The starting design is a 71-residue helical minibinder against peptidyl-tRNA hydrolase. Nothing here is measured: the structures and all effects on binding are computed predictions.

Target: MATKKIVQYVAIRKDLSSSLNWPAGAIIAQACHACTAVIVSYRDDPYSVEYTRELDRMHKVVVEVASEEALTKLSEKLAENKMDYKLWIEQPENYPTCLATKPYPRDEISKFFKKFKLYQ

Starting design: MSREEALEIYRELIKRLVEGEQPPNFYFNRMKRIAREIGSEEALEIIEEAQKEFKPEDAEKLIKKLEEVLQ

Predicted structure:
């Protein structure tokens, strides 16, 4: 049964690097935070169970968003469509940096991310 | 963000700066952004000066300088 590929989408603010000069390791840690939080929060969800059944075969799509505003708009769109995700809010300054979806079949989730290019 | 809130954030960021889990400029850049957000040129100048040659033993002095201009 190879017709339903389960993936996570991760959206990361590109301006953290391009405008704010955050080092690569700090930005990677943000994505790691979001992914850890979302998979633990939805650990019992059937998509999460399927996604983690083969720990050597997990896939993620990582995209850029231009700004805090763009990230927030994406978050609102996901919420409006009842999609499960974690918006990472960096403490202590309460600063949104990225988000990660719960695992989903690619064909259910990819439409919310079409306009964003892959993170480079 | 109030000046009192900013000062609490600075104490935590400076603690993390000393702990060294990320490069120093990561914390300094976050502190400078906060100074701009609250409109404190004095805090910005203090942070920029500390960034030039920061050592962990300077943390208490940096906090005190920020307290003096924000409280």
């Amino acid at each position: 049964m190879a017709t339903k590929k389960i993936v996570q989408y991760v959206a990361i603010r590109k301006d953290l690097s391009s405008s704010l000069n955050w080092p690569a390791g700090a930005i990677i840690a943000q994505a790691c935070h979001a992914c850890t939080a979302v998979i633990v929060s939805y650990r019992d969800d059937p998509y999460s169970v399927e996604y983690t059944r083969e720990l050597d075969r997990m896939h993620k799509v990582v995209v850029e968003v231009a700004s805090e505003e763009a990230l927030t708009k994406l978050s609102e769109k996901l919420a409006e469509n009842k999609m499960d995700y974690k918006l990472w809010i960096e403490q202590p300054e309460n600063y949104p940096t990225c988000l990660a979806t719960k695992p989903y079949p690619r064909d259910e989730i990819s439409k919310f991310f079409k306009k964003f290019k892959l993170y480079q | 963000m109030s000046r009192e809130e900013a000062l609490e954030i600075y104490r935590e960021l400076i603690k993390r700066l000393v702990e060294g889990e990320q490069p120093p400029n990561f914390y300094f850049n976050r502190m400078k952004r906060i100074a701009r957000e609250i409109g404190s040129e004095e805090a910005l100048e203090i942070i920029e000066e500390a960034q030039k040659e920061f050592k962990p033993e300077d943390a208490e002095k940096l906090i005190k300088k920020l307290e003096e201009v924000l409280q």

On the binder's first helix, Ile9, Glu12 and Leu13 gather around the target's Pro92, while Arg16 forms a salt bridge with target Glu90. The binder's loop residues Gln22 and Pro23 meet target Ala26 and Pro23, respectively. Its second helix contributes Phe26, Asn29, Arg30 and Arg33. Replacements always refer to binder residues.

## Trial 1: Phe26 and Arg30

Is predicted binding enhanced by leucine in place of Phe26 and tyrosine in place of Arg30? No, it is diminished. Phe26 originally rests against target Trp22, Pro23 and Ala26. Arg30 lies against target Trp22, pairs with Glu90 and Glu93, and hydrogen-bonds to the Gln91 backbone. The variant docks elsewhere, with its leucine on target Leu87 and its tyrosine touching Glu76 and hydrogen-bonding to Glu80.

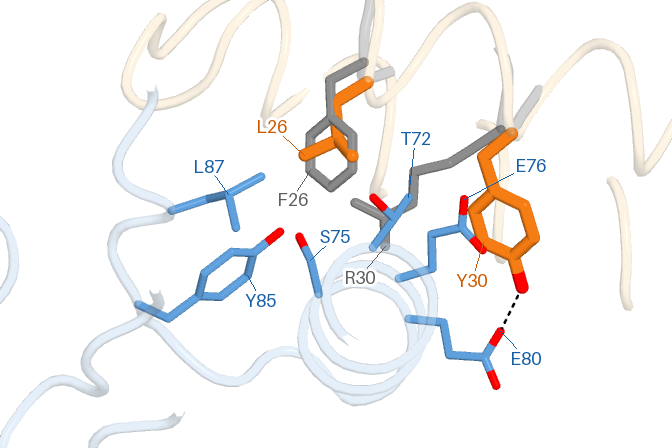
Leu26 and Tyr30 (orange) near target Glu76, Glu80 and Leu87 (blue), with the old side chains (gray) overlaid on the new pose. Each close-up shows one of several predicted models, with close polar atoms joined by dashes; the discussion ignores those that don't recur across predictions.

## Trial 2: Arg30 and Ile34

Consider asparagine in place of Arg30 and arginine in place of Ile34. Do they raise, lower or preserve predicted binding? They lower it. Ile34 only grazes target Glu93 beforehand. Afterward the pose changes and neither new residue keeps a steady contact, so a nearby arginine apparently cannot substitute for Arg30.

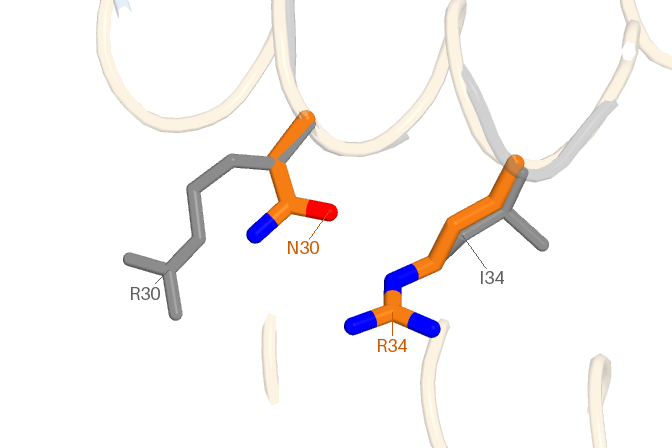
Asn30 and Arg34, with the old binder overlaid on the new pose and no target residue close enough to draw.

## Trial 3: Phe26 and Arg30

Is tryptophan in place of Phe26, with threonine in place of Arg30, an improvement or a regression? A large predicted regression. No reliable pose emerges. Threonine lacks the reach and charge to pair with the target's glutamates, though the bulkier ring may also contribute.

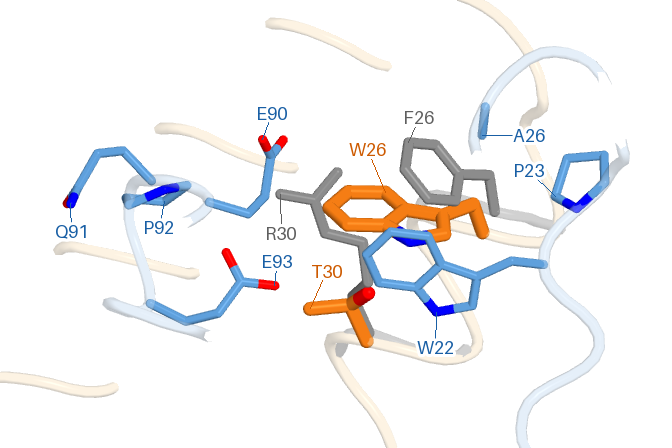
Trp26 and Thr30 overlaid on the earlier pose, near target Trp22, Glu90 and Glu93.

## Trial 4: Gln22 and Asn29

Compared with the running best, do valine in place of Gln22 and arginine in place of Asn29 improve binding? No, predicted binding declines sharply. The original side chains hydrogen-bond to the target backbone, Gln22 at Ala26 and Asn29 at Leu20. Valine cannot make such a bond and arginine needs more room; either might explain why the variant's placement is uncertain.

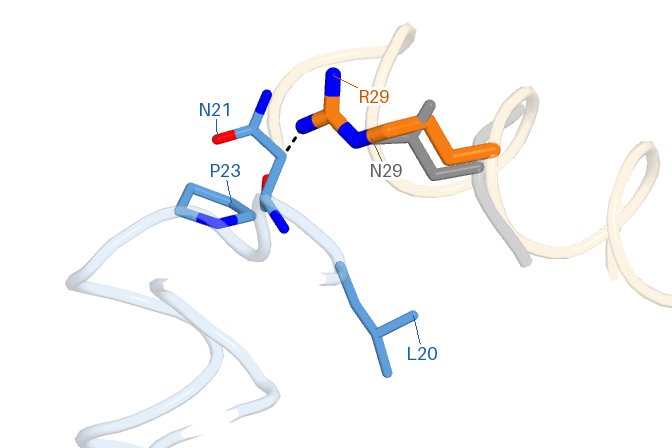
Arg29 near target Leu20, Asn21 and Pro23.

## Trial 5: Phe26 and Arg30

Is predicted binding enhanced by isoleucine in place of both Phe26 and Arg30? No, it is greatly diminished. The variant has no dependable pose. Isoleucine offers a hydrocarbon surface but none of Arg30's polar bonding, a plausible cause that this pair cannot isolate.

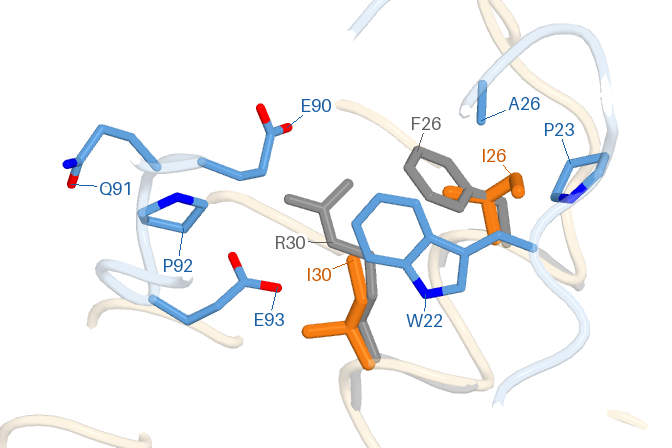
Ile26 and Ile30 overlaid on the earlier pose, near target Trp22, Ala26 and Glu90.

## Trial 6: Ile9 and Phe26

Consider leucine in place of Ile9 and methionine in place of Phe26. What happens to predicted binding? It falls steeply. Ile9 normally sits against target Pro92 and Glu93. Both replacements stay hydrophobic, yet no convincing pose remains, suggesting that shape matters at one or both positions.

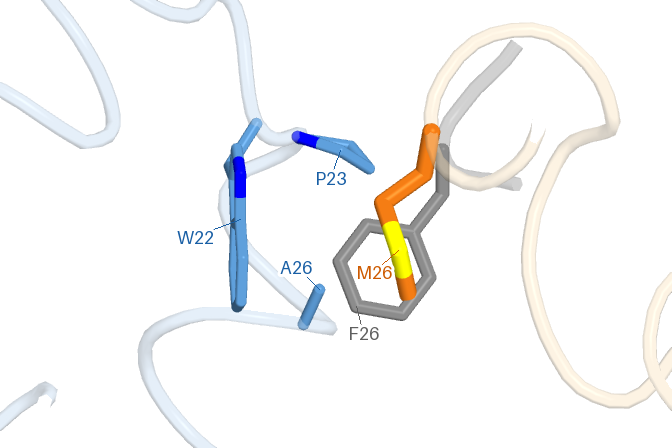
Met26 near target Trp22, Pro23 and Ala26.

## Trial 7: Pro23 and Phe26

Is asparagine in place of both Pro23 and Phe26 an improvement or a regression? A large predicted improvement, and this becomes the running best. Asn23 still lies against target Pro23. Asn26 keeps target Pro23 and Ala26 but loses Trp22, and the binder's Arg33 gives up its salt bridge with target Glu93. These contacts do not explain the gain, and neither replacement can take sole credit.

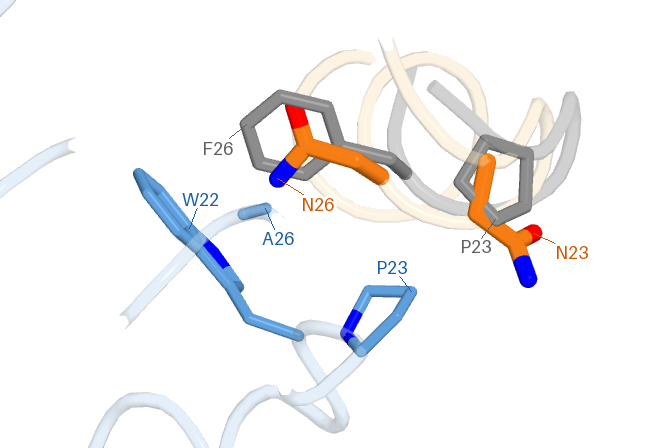
Asn23 and Asn26 near target Trp22, Pro23 and Ala26.

## Trial 8: Asn23 and Arg30

Compared with the running best, do leucine in place of Asn23 and glutamine in place of Arg30 improve binding? No, predicted binding declines heavily. The pose becomes uncertain. Glutamine can hydrogen-bond but cannot form Arg30's salt bridges, while leucine changes the loop facing target Pro23.

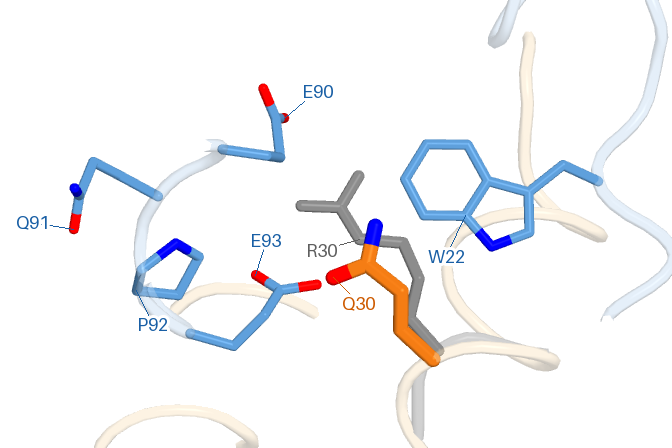
Gln30 overlaid on the earlier pose, near target Trp22, Glu90 and Glu93.

## Trial 9: Leu13 and Gln22

Is predicted binding enhanced by isoleucine in place of Leu13 and leucine in place of Gln22? No, it is much diminished. No trustworthy pose results. Isoleucine's earlier branching may fit target Pro92 less well, and leucine cannot supply Gln22's hydrogen bond to target Ala26.

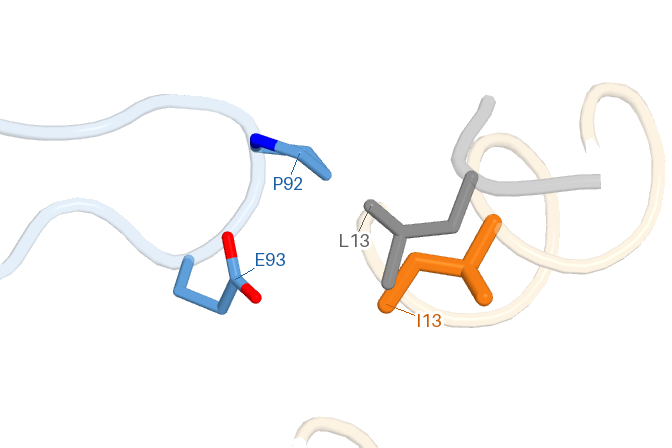
Ile13 near target Pro92 and Glu93.

## Trial 10: Arg30

Consider methionine in place of Arg30. Does it raise, lower or preserve predicted binding? It lowers it greatly. This lone replacement is enough to leave the binder without a reliable pose. Methionine is long and flexible but uncharged, so arginine's charged, hydrogen-bonding tip is probably what this acidic patch needs.

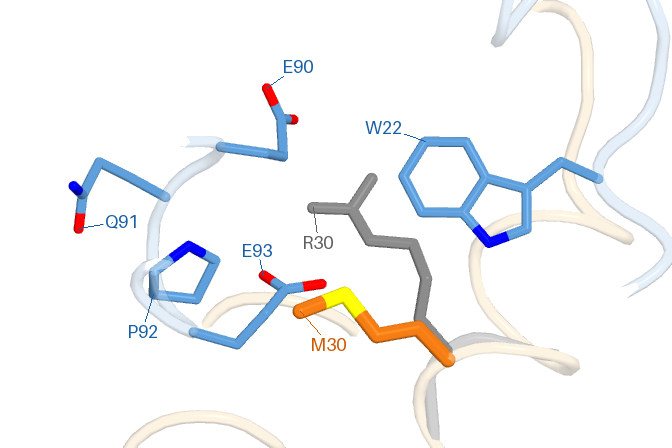
Met30 overlaid on the earlier pose, near target Trp22, Glu90, Gln91 and Glu93.

## Trial 11: Asn26 and Asn29

Is phenylalanine in place of Asn26, with valine in place of Asn29, an improvement or a regression? A predicted regression. The ring regains target Trp22, and the binder's Arg33 again pairs with target Glu93. Asn29's backbone hydrogen bond, by now to target Asn21, gives way to light contact between valine and target Leu20, Asn21 and Trp22. Restoring old contacts evidently guarantees no gain.

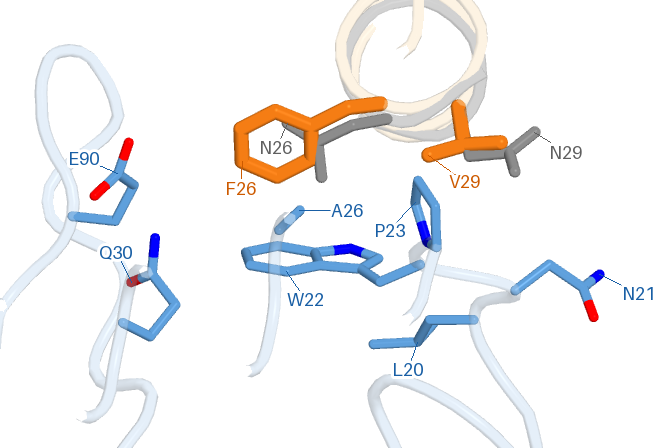
Phe26 and Val29 near target Leu20, Asn21, Trp22 and Pro23.

## Trial 12: Leu13 and Asn25

Compared with the running best, do alanine in place of Leu13 and glutamate in place of Asn25 improve binding? No, predicted binding declines sharply. The variant cannot be placed with confidence. Alanine removes most of the side chain covering target Pro92, and glutamate adds charge where Asn25 only brushes target Pro23. Either could be responsible.

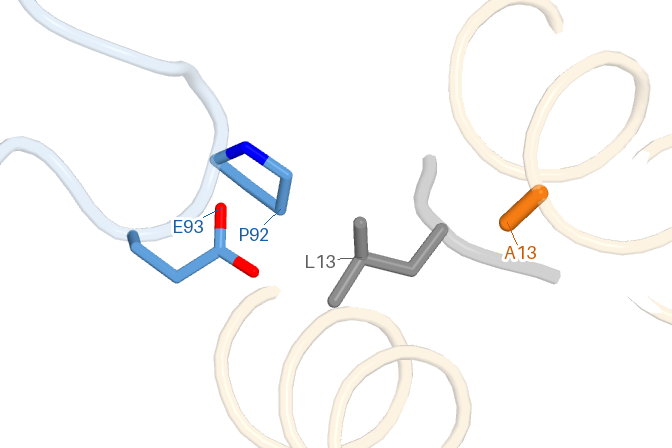
Ala13 near target Pro92 and Glu93.

## Trial 13: Glu12 and Lys65

Is predicted binding enhanced by lysine in place of Glu12 and arginine in place of Lys65? Yes, it is enhanced, and both carry forward. Lys12 rests on target Pro92 as glutamate did, while position 65, on the fourth helix, has no steady contact before or after. Reversing the charge near target Glu90 and Glu93 may help, although no new salt bridge appears and the replacements are not tested separately.

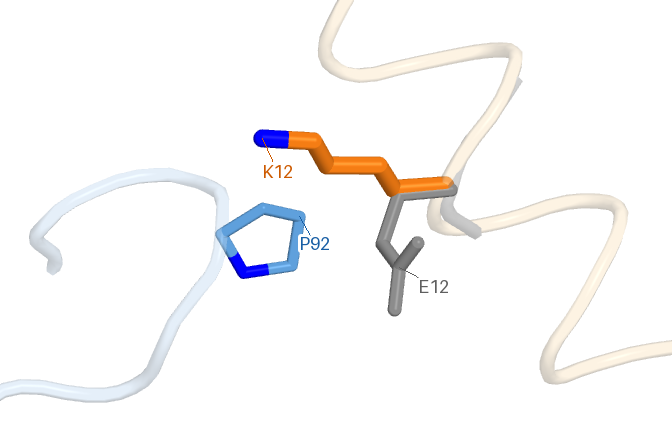
Lys12 beside target Pro92.

## Trial 14: Asn29

Consider alanine in place of Asn29. What happens to predicted binding? It rises, and alanine joins the running best. The hydrogen bond to target Asn21 disappears, leaving faint contact with target Leu20 and Trp22, and the binder's Arg33 leaves target Leu20. That bond is therefore dispensable here. Alanine's small size and preference for helices may explain the gain.

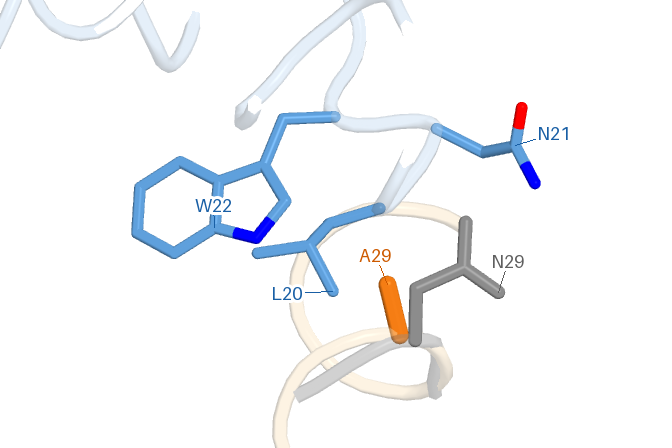
Ala29 near target Leu20, Asn21 and Trp22.

## Trial 15: Arg33

Is valine in place of Arg33 an improvement or a regression? A predicted regression. Arginine lies against target Tyr95, whereas valine only skims target Leu20. The binder's Leu13 and Arg30 gain packing against target Glu93, but this seemingly fails to offset the lost reach or charge.

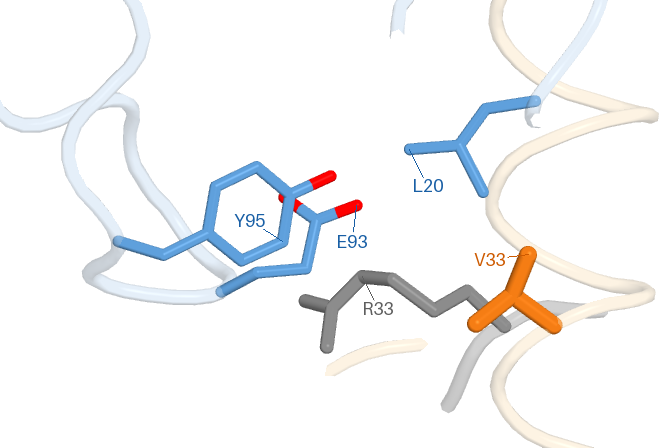
Val33 with target Leu20, Glu93 and Tyr95.

## Trial 16: Leu13 and Arg30

Compared with the running best, do valine in place of Leu13 and leucine in place of Arg30 improve binding? No, predicted binding declines steeply. No dependable pose remains. Valine offers target Pro92 a shorter side chain, and leucine, like methionine earlier, cannot pair with the target's glutamates.

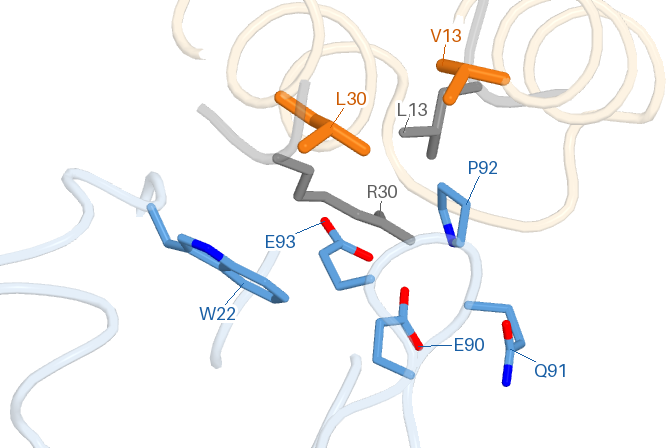
Val13 and Leu30 near target Trp22, Glu90, Pro92 and Glu93.

## What the predictions favor

The overall best comes from trial 14 and carries Lys12, Asn23, Asn26, Ala29 and Arg65. It is predicted to bind far better than the start, with a confidently modelled interface.

Final design: MSREEALEIYRKLIKRLVEGEQNPNNYFARMKRIAREIGSEEALEIIEEAQKEFKPEDAEKLIKRLEEVLQ

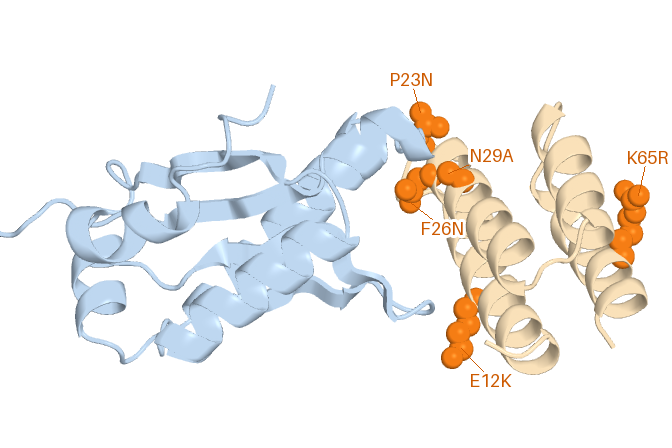
The final complex, with the target pale blue, the binder pale orange and the changed side chains as orange spheres.

The predictions favor positive charge facing the target's Glu90 and Glu93. Binder Arg30 has the strongest support, since every variant replacing it fares worse. Arg16, never varied, also pairs with target Glu90, and Arg33 suits target Tyr95 better than valine does.

Around target Pro92, they favor hydrophobic Ile9 and Leu13 alongside Lys12. Facing target Trp22, Pro23 and Ala26, they favor hydrogen-bonding Gln22 and compact, polar Asn23 and Asn26, the last of which touches Trp22 in the final model. These preferences all rest on paired replacements, whereas the benefit of a small alanine at binder position 29 is isolated.

The changes to avoid are removing the charge at binder position 30, shortening Arg33 and, more tentatively, reshaping Leu13 or making Gln22 hydrophobic.